Engineer: What surface does this minibinder cover on its target, a phosphotyrosine phosphatase from Basidiomycota?
Target: MTLSVLVVCLGNICRSPMGEAVLKHVAEQRGIEIHVDSAGTAAYHAGEDPDDRTIATCKKHKVPIKHKARKVKEEDYTTFTHILASDKSNLSNLQYMKPDISTAEIRMWGSYLDGKPIGDPYYGGQDGFEEVYEQCVRYSNAFLDAVTKTDSE
Starting binder, 66 residues: GREESPEEERRRLEAYGRYEAYHIARAILEKGYEPTEDDLRAVGLDPERFRELVEEALRRLKAAQQ

Predicted complex (target, then binder):
């Protein structure tokens, strides 16, 4: 009933904090109640704010963003209804770390629309972060469509 | 999007691993961070290979502090 979503990437500073912020924003604009958080498959950025380029991209689009990086924890697999991986590597690591008791639906986020991964923008210029933003908007809408099953008839 | 060949994937993961290794190395030097097995698997490279990249990055960062 209550949607609770964890968006996941590797470091929890670029893709997944942006995805968290965008999903929250899109859900709010659509009037859909949702809890959203983000986490990483690795811990070495724990406690850090999002990458400055992620913050700048969200600011450009007037999307609020506030997060401290953290690693995925065992409790997440039962606390969240959905865990959304950014790419295949994230998905593989999420499955590797999965405890025996796990109730969350774990999928690549892009599987709700086009099956494509959200690539790590770290190696690209600003265009890479804008591309991630645009993917997050599309994937947020596709996810919300699928899980709310709105009865508009 | 053109599908990536296995060799292109390996080169991308190697380059990615080199950059991520510097992040871990900085965490070690700045915060006394202790890398975990999950960290070593996160990039998608062989964990032993990635450990080597972290050690190399650590040596380079220590040399740059001179």
């Amino acid at each position: 009933m209550t949607l609770s979503v964890l968006v996941v990437c590797l470091g929890n500073i670029c893709r997944s904090p942006m995805g968290e912020a965008v999903l929250k924003h899109v859900a709010e604009q659509r009037g859909i109640e949702i809890h959203v958080d983000s986490a990483g498959t690795a811990a070495y950025h724990a406690g850090e704010d999002p990458d400055d380029r992620t913050i700048a991209t969200c600011k450009k689009h007037k999307v609020p963003i506030k997060h401290k990086a953290r690693k995925v924890k065992e409790e997440d697999y039962t606390t969240f209804t959905h865990i959304l991986a950014s790419d295949k590597s994230n998905l593989s690591n999420l499955q590797y770390m999965k405890p025996d008791i796990s109730t969350a639906e774990i999928r690549m986020w892009g599987s709700y629309l086009d099956g494509k991964p959200i690539g790590d923008p770290y190696y690209g210029g600003q265009d890479g972060f804008e591309e991630v933003y645009e993917q997050c908007v599309r994937y947020s809408n596709a996810f919300l469509d699928a899980v709310t099953k709105t009865d508009s008839e | 999007g053109r599908e990536e060949s296995p060799e292109e994937e390996r080169r991308r993961l190697e380059a990615y691993g080199r950059y991520e290794a510097y992040h871990i190395a900085r965490a070690i030097l700045e915060k006394g961070y202790e890398p975990t097995e999950d960290d070593l698997r996160a990039v998608g490279l062989d964990p032993e290979r990635f450990r080597e990249l972290v050690e190399e990055a650590l040596r380079r960062l220590k040399a740059a502090q001179q």

Analyst: Mostly loops, bearing Leu10, Tyr44, His45, Asp120, Tyr122 and Tyr123, plus a helical patch around Asn93 and Tyr96. The binder lays two helices and their connecting loop across them. Every structure and outcome here is computed, with no experiment behind it.

Engineer: The first step mutates binder leucine 13 to methionine, in helix 1, where it has no steady target contact. Does that compromise recognition?

Analyst: Yes, predicted recognition is poorer, so the start remains the working design. Methionine makes no steady contact either. Contacts shift elsewhere, with binder His23 leaving target Tyr122, but the cause is unclear.

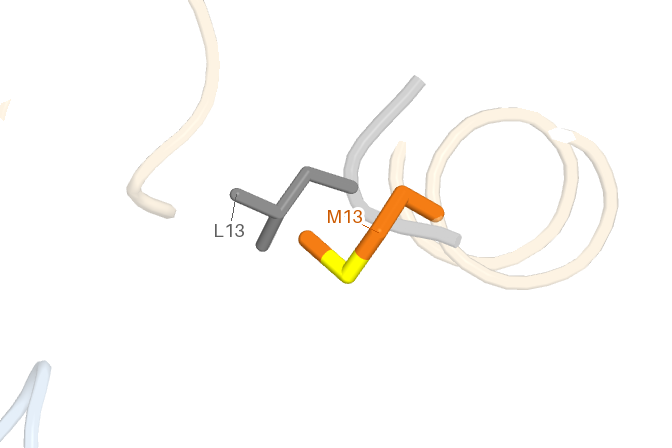
Leucine 13 to methionine, with the old side chain gray and the new orange; target residues, blue in these close-ups, are too distant to appear. These views use one predicted model apiece and draw its polar contacts as dashes; the text goes by what most predictions agree on, which may be fewer bonds.

Engineer: What happens with tyrosine 19 to leucine plus histidine 23 to aspartate? On helix 1, the tyrosine lies against target Tyr122 and Tyr123, the histidine against Tyr44, His45 and Tyr122.

Analyst: Predicted binding improves, and both are kept. Leu19 rests on target Tyr123 and hydrogen-bonds to it through the backbone, while Asp23 hydrogen-bonds to target His45. A short carboxylate may suit that histidine, though neither mutation can claim the gain alone.

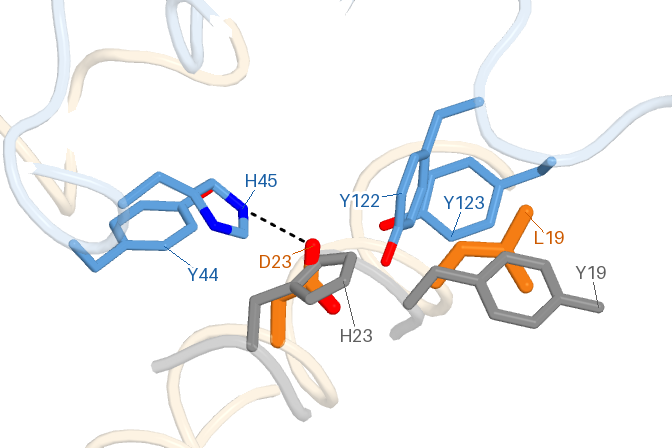
Tyrosine 19 to leucine and histidine 23 to aspartate, beside target Tyr44, His45, Tyr122 and Tyr123.

Engineer: Next come aspartate 23 to glutamate, at that bond to His45, and lysine 31 to alanine, where the binder grazes target Glu48. Does it attach better?

Analyst: No, far less well in the prediction, which finds no reliable pose. Glutamate may overreach, or the lysine's charge may be missed. Both are dropped.

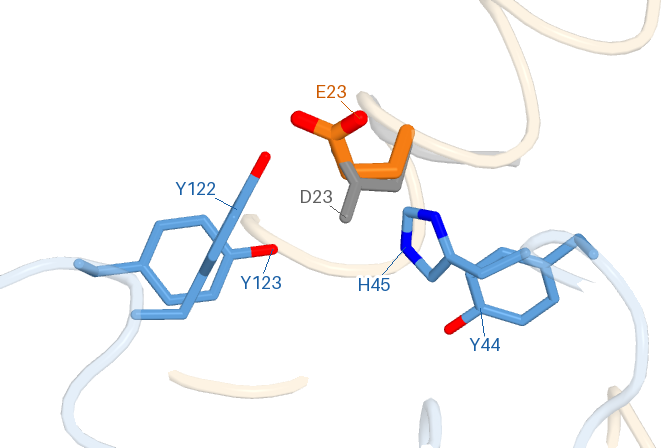
Aspartate 23 to glutamate, overlaid on the earlier pose near target Tyr44, His45, Tyr122 and Tyr123.

Engineer: Binder alanine 27, in helix 1, just brushes target Tyr44. Would mutating it to glutamine bind better or worse?

Analyst: Much worse, by prediction, so alanine stays. Glutamine reaches Tyr44, but binder Asp23 loses that ring and binder Ala42 loses target Leu10. It may nudge the binder out of place.

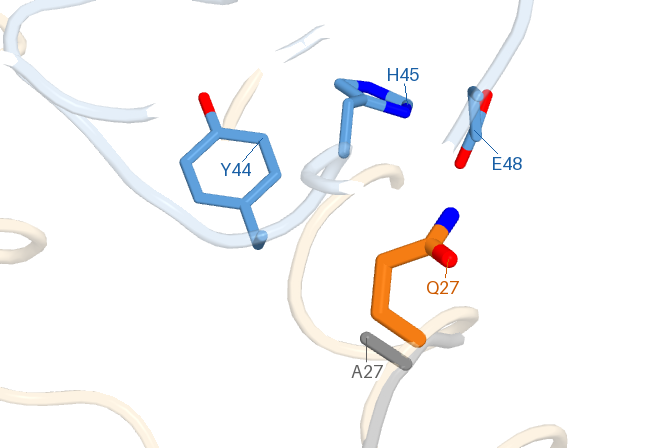
Alanine 27 to glutamine, near target Tyr44, His45 and Glu48.

Engineer: Nearby, binder isoleucine 24 sits against target Tyr44. Does mutating it to leucine weaken or strengthen the association?

Analyst: It strengthens the modelled association and joins the working design. Leucine keeps Tyr44, and binder Glu20 gains target Leu10. Branching farther from the backbone may let the helix settle better.

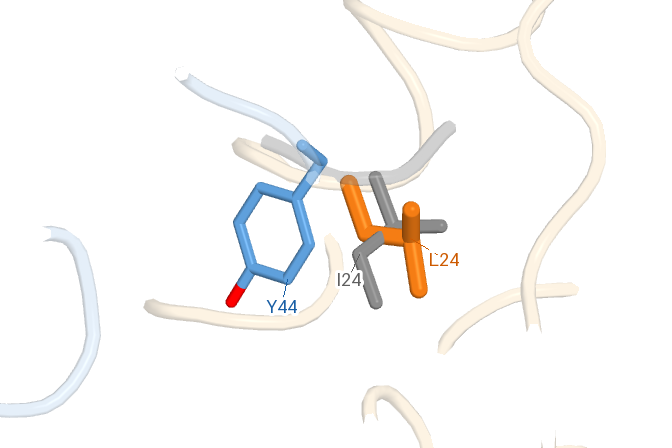
Isoleucine 24 to leucine, against target Tyr44.

Engineer: Binder tyrosine 16, in helix 1, touches target Leu10, Asp120 and Tyr123, and hydrogen-bonds to Asp120. If it became tryptophan, would binding suffer?

Analyst: Yes, predicted binding suffers badly, and tyrosine stays. Tryptophan only skims Leu10, and the Asp120 bond disappears. The site probably needs the smaller ring and its hydroxyl.

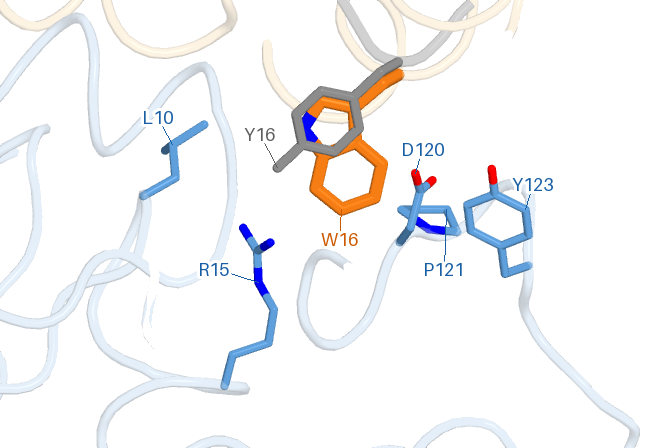
Tyrosine 16 to tryptophan, among target Leu10, Arg15, Asp120, Pro121 and Tyr123.

Engineer: Do glutamate 20 to tyrosine and alanine 42 to glycine compromise recognition? The glutamate hydrogen-bonds to target Tyr44 and Tyr123, near the like-charged Asp120. The alanine, in helix 2, touches target Leu10 and Thr41.

Analyst: Yes, severely in the model, with no dependable pose, so neither is kept. Tyrosine removes the charge repulsion but may be too bulky, while glycine gives up packing and can loosen a helix. Either could be responsible.

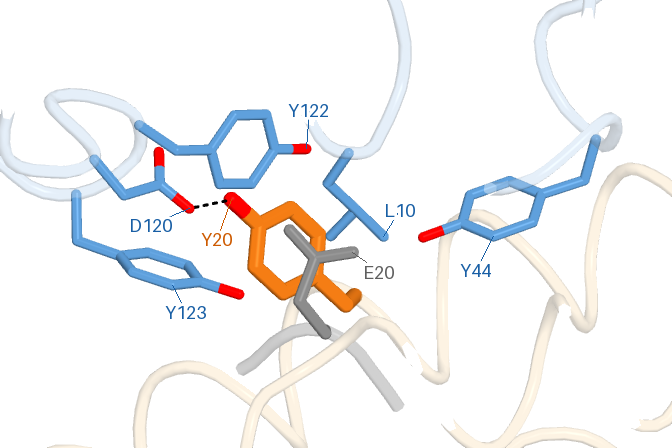
Glutamate 20 to tyrosine, near target Leu10, Tyr44, Asp120, Tyr122 and Tyr123.

Engineer: What happens with glycine 44 to threonine, in a binder loop that only grazes target Ser89?

Analyst: Predicted binding deteriorates sharply, so glycine remains. Threonine hardly touches Ser89 either, and binder Tyr16 loses target Leu10 and its bond to Asp120. The loop may need a backbone shape that glycine adopts more easily.

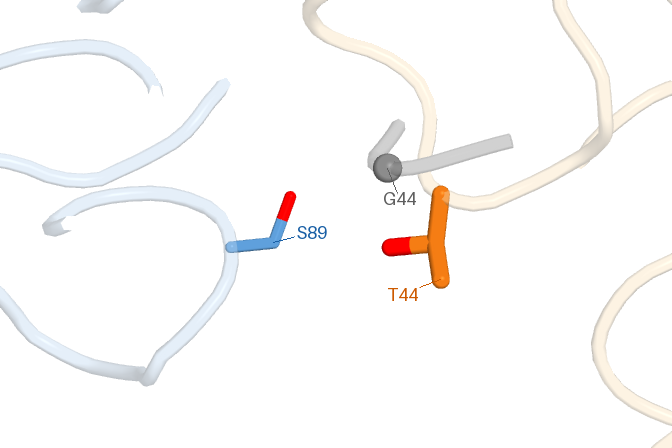
Glycine 44 to threonine, beside target Ser89.

Engineer: Does the binder attach better with leucine 24 to methionine and tyrosine 33 to glutamine? Both meet target Tyr44, and the tyrosine, in the connecting loop, also covers Ala43.

Analyst: No, it is expected to attach far less well, and both are discarded. Met24 still meets Tyr44, but Gln33 has no steady contact. The missing ring is a plausible cause, though methionine may contribute.

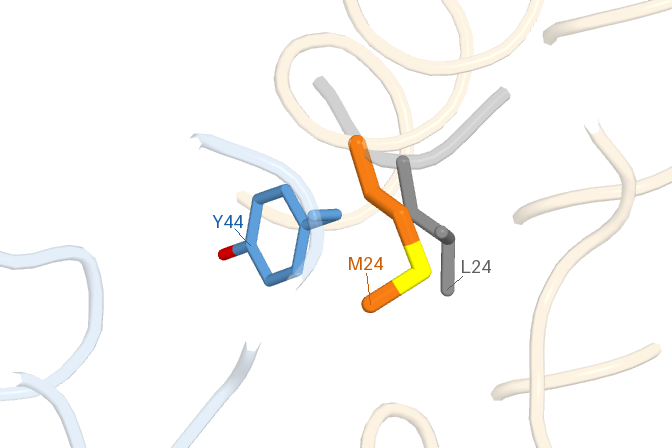
Leucine 24 to methionine, against target Tyr44.

Engineer: Would tyrosine 33 to arginine, at that same spot, with aspartate 38 to asparagine bind better or worse? The aspartate, in helix 2, touches target Met97 and forms a salt bridge with Lys71.

Analyst: Far worse, by computation, and neither stays. No credible pose emerges. The pair removes both an aromatic ring and a charge partner for Lys71, and either loss could matter.

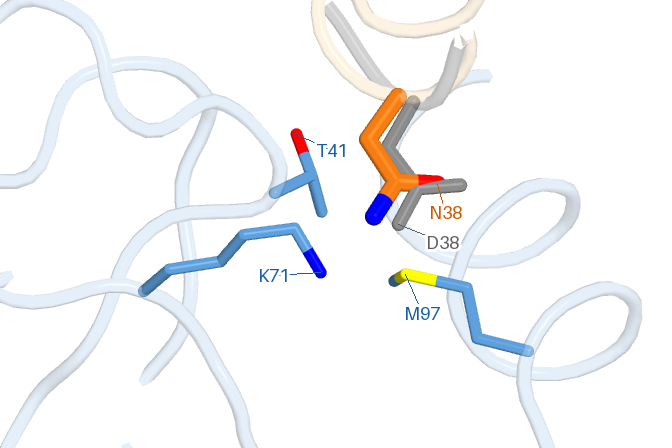
Aspartate 38 to asparagine, overlaid on the earlier pose near target Thr41, Lys71 and Met97.

Engineer: Alanine 27 to glutamine returns, now with binder Leu24 present and the alanine still brushing target Tyr44. Does it weaken or strengthen the association?

Analyst: Neither: the prediction is about level, and alanine stays. Glutamine again gains Tyr44 as binder Asp23 loses it. The earlier penalty may depend on residue 24, or reflect variability in the predictions.

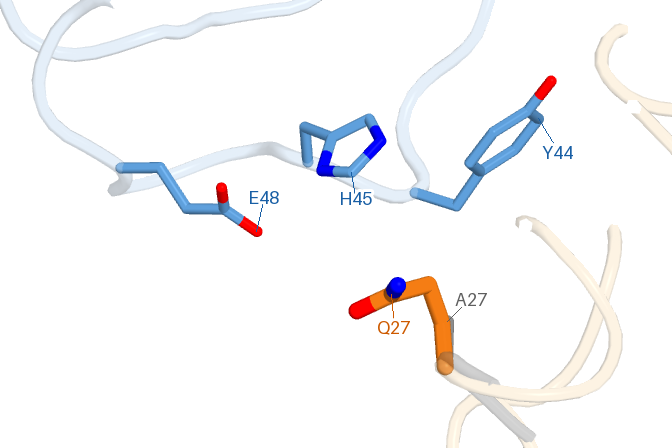
Alanine 27 to glutamine, near target Tyr44, His45 and Glu48.

Engineer: Would binding suffer with alanine 42 to histidine and glycine 44 to asparagine? The alanine nestles against target Leu10 and Thr41, its backbone bonded to Asn93, and the glycine skims Ser89.

Analyst: Yes, predicted binding suffers greatly, without a trustworthy pose, so both are dropped. Histidine may not fit, or the loop may miss its glycine.

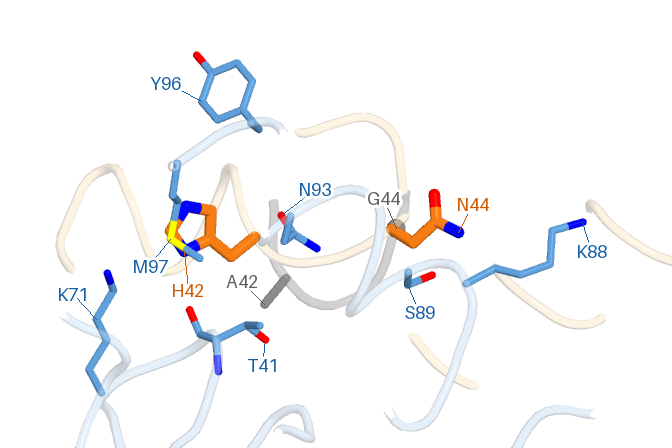
Alanine 42 to histidine and glycine 44 to asparagine, overlaid on the earlier pose near target Thr41, Lys71, Lys88, Ser89, Asn93, Tyr96 and Met97.

Engineer: Binder arginine 26, in helix 1, has no steady target contact. Does mutating it to tryptophan compromise recognition?

Analyst: Yes, predicted recognition falls steeply, and arginine stays. Tryptophan finds no steady partner either, and the contacts don't explain the drop.

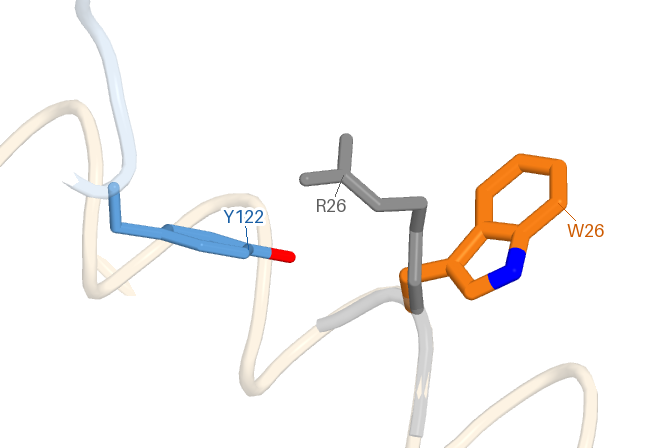
Arginine 26 to tryptophan, near target Tyr122.

Engineer: What happens with alanine 27 to isoleucine, at that light contact with target Tyr44?

Analyst: Binding is predicted to improve, and isoleucine is carried forward. It lies against target Tyr44 and His45, and binder Glu20 adds packing on Tyr44, although binder Asp23 loses that ring and Tyr33 loses target Ala43. A hydrophobic branch probably fills this space better than alanine or polar glutamine.

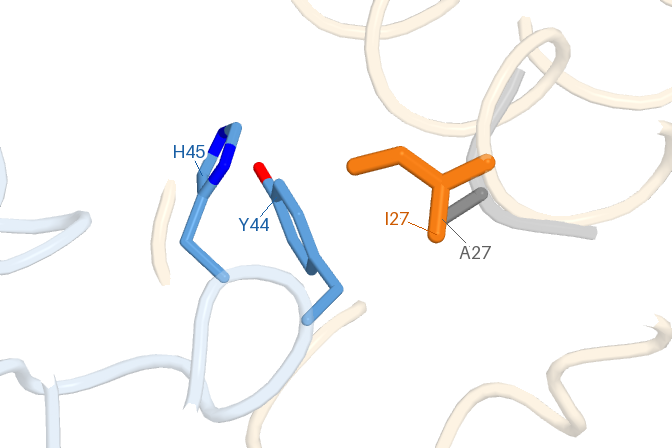
Alanine 27 to isoleucine, against target Tyr44 and His45.

Engineer: Does the binder attach better with leucine 19 to tyrosine and isoleucine 27 to alanine? These restore starting residues where it now contacts target Tyr123, Tyr44 and His45.

Analyst: No, less well in the model, so the working design stands. Tyr19 touches target Tyr123 without the backbone bond, and Ala27 scarcely reaches Tyr44. Losing isoleucine could suffice, so the role of residue 19 remains uncertain.

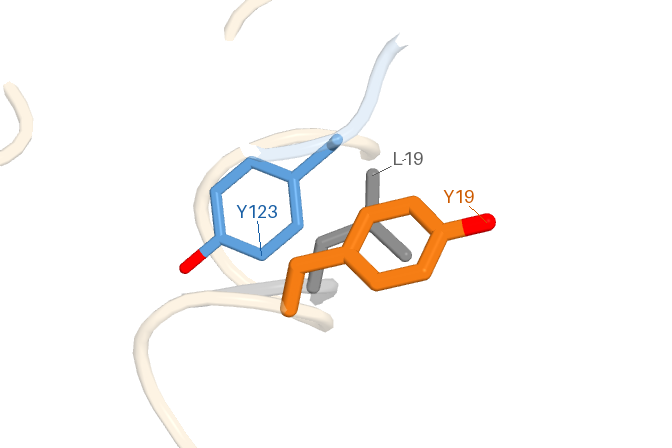
Leucine 19 to tyrosine, beside target Tyr123.

Engineer: Binder aspartate 23 now hydrogen-bonds to target His45 and Tyr122. Would mutating it to tyrosine bind better or worse?

Analyst: Worse, by prediction, and aspartate stays. Tyrosine touches target Tyr44, His45 and Tyr122 and keeps the His45 bond, but binder Glu20 loses its packing on Leu10 and Tyr44 and its backbone bond to Tyr123. The ring may prop the helix away.

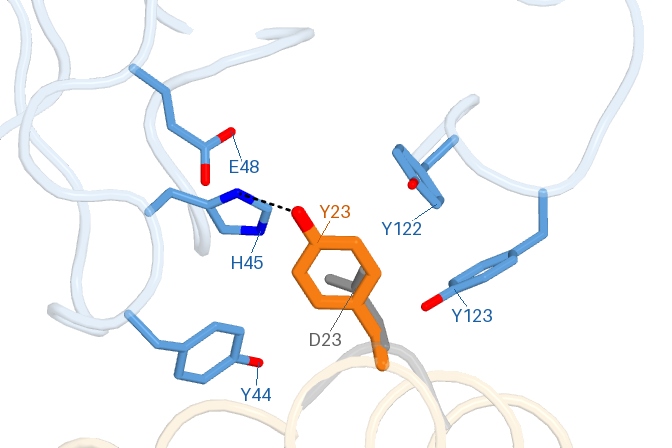
Aspartate 23 to tyrosine, among target Tyr44, His45, Glu48, Tyr122 and Tyr123.

Engineer: Does tyrosine 33 to glutamate, where the binder's loop rests on target Tyr44, weaken or strengthen the association?

Analyst: It greatly weakens the predicted association, leaving no convincing pose, so tyrosine stays. As this mutation comes alone, it suggests that the ring matters, which fits the glutamine and arginine variants too.

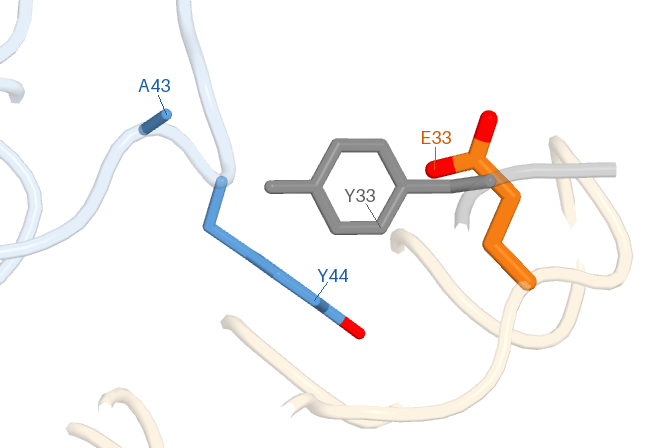
Tyrosine 33 to glutamate, near target Ala43 and Tyr44.

Engineer: Which design comes out best overall?

Analyst: The one combining tyrosine 19 to leucine, histidine 23 to aspartate, isoleucine 24 to leucine and alanine 27 to isoleucine. Its interface is confidently modelled, and its predicted binding is far better than the start's.
Final binder: GREESPEEERRRLEAYGRLEAYDLARIILEKGYEPTEDDLRAVGLDPERFRELVEEALRRLKAAQQ

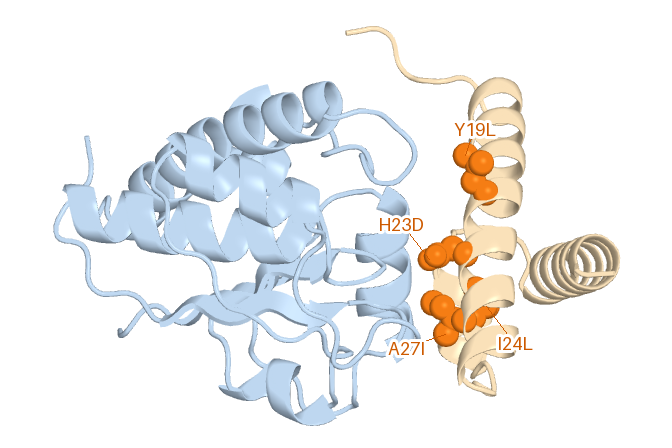
The final complex, with the target pale blue, the binder pale orange and the mutated side chains as orange spheres.

Engineer: So what does this target want from a binder?

Analyst: The predictions favor surrounding target Tyr44 with hydrophobic and aromatic side chains: binder Leu24, Ile27 and Tyr33. They favor Tyr16 bonding to target Asp120, and a short Asp23 bonding to His45 and Tyr122, with Leu19 and Glu20 against target Tyr123. The best design also pairs binder Lys31 with target Glu48 and Asp38 with Lys71, and keeps a small Ala42 against Leu10, though these and Glu20 are only ever changed in pairs.

They disfavor larger rings at binder positions 16 and 23, polar or charged replacements for Tyr33, and replacing Gly44. Even positions without steady contact need care, since methionine at 13 and tryptophan at 26 both lower predicted binding.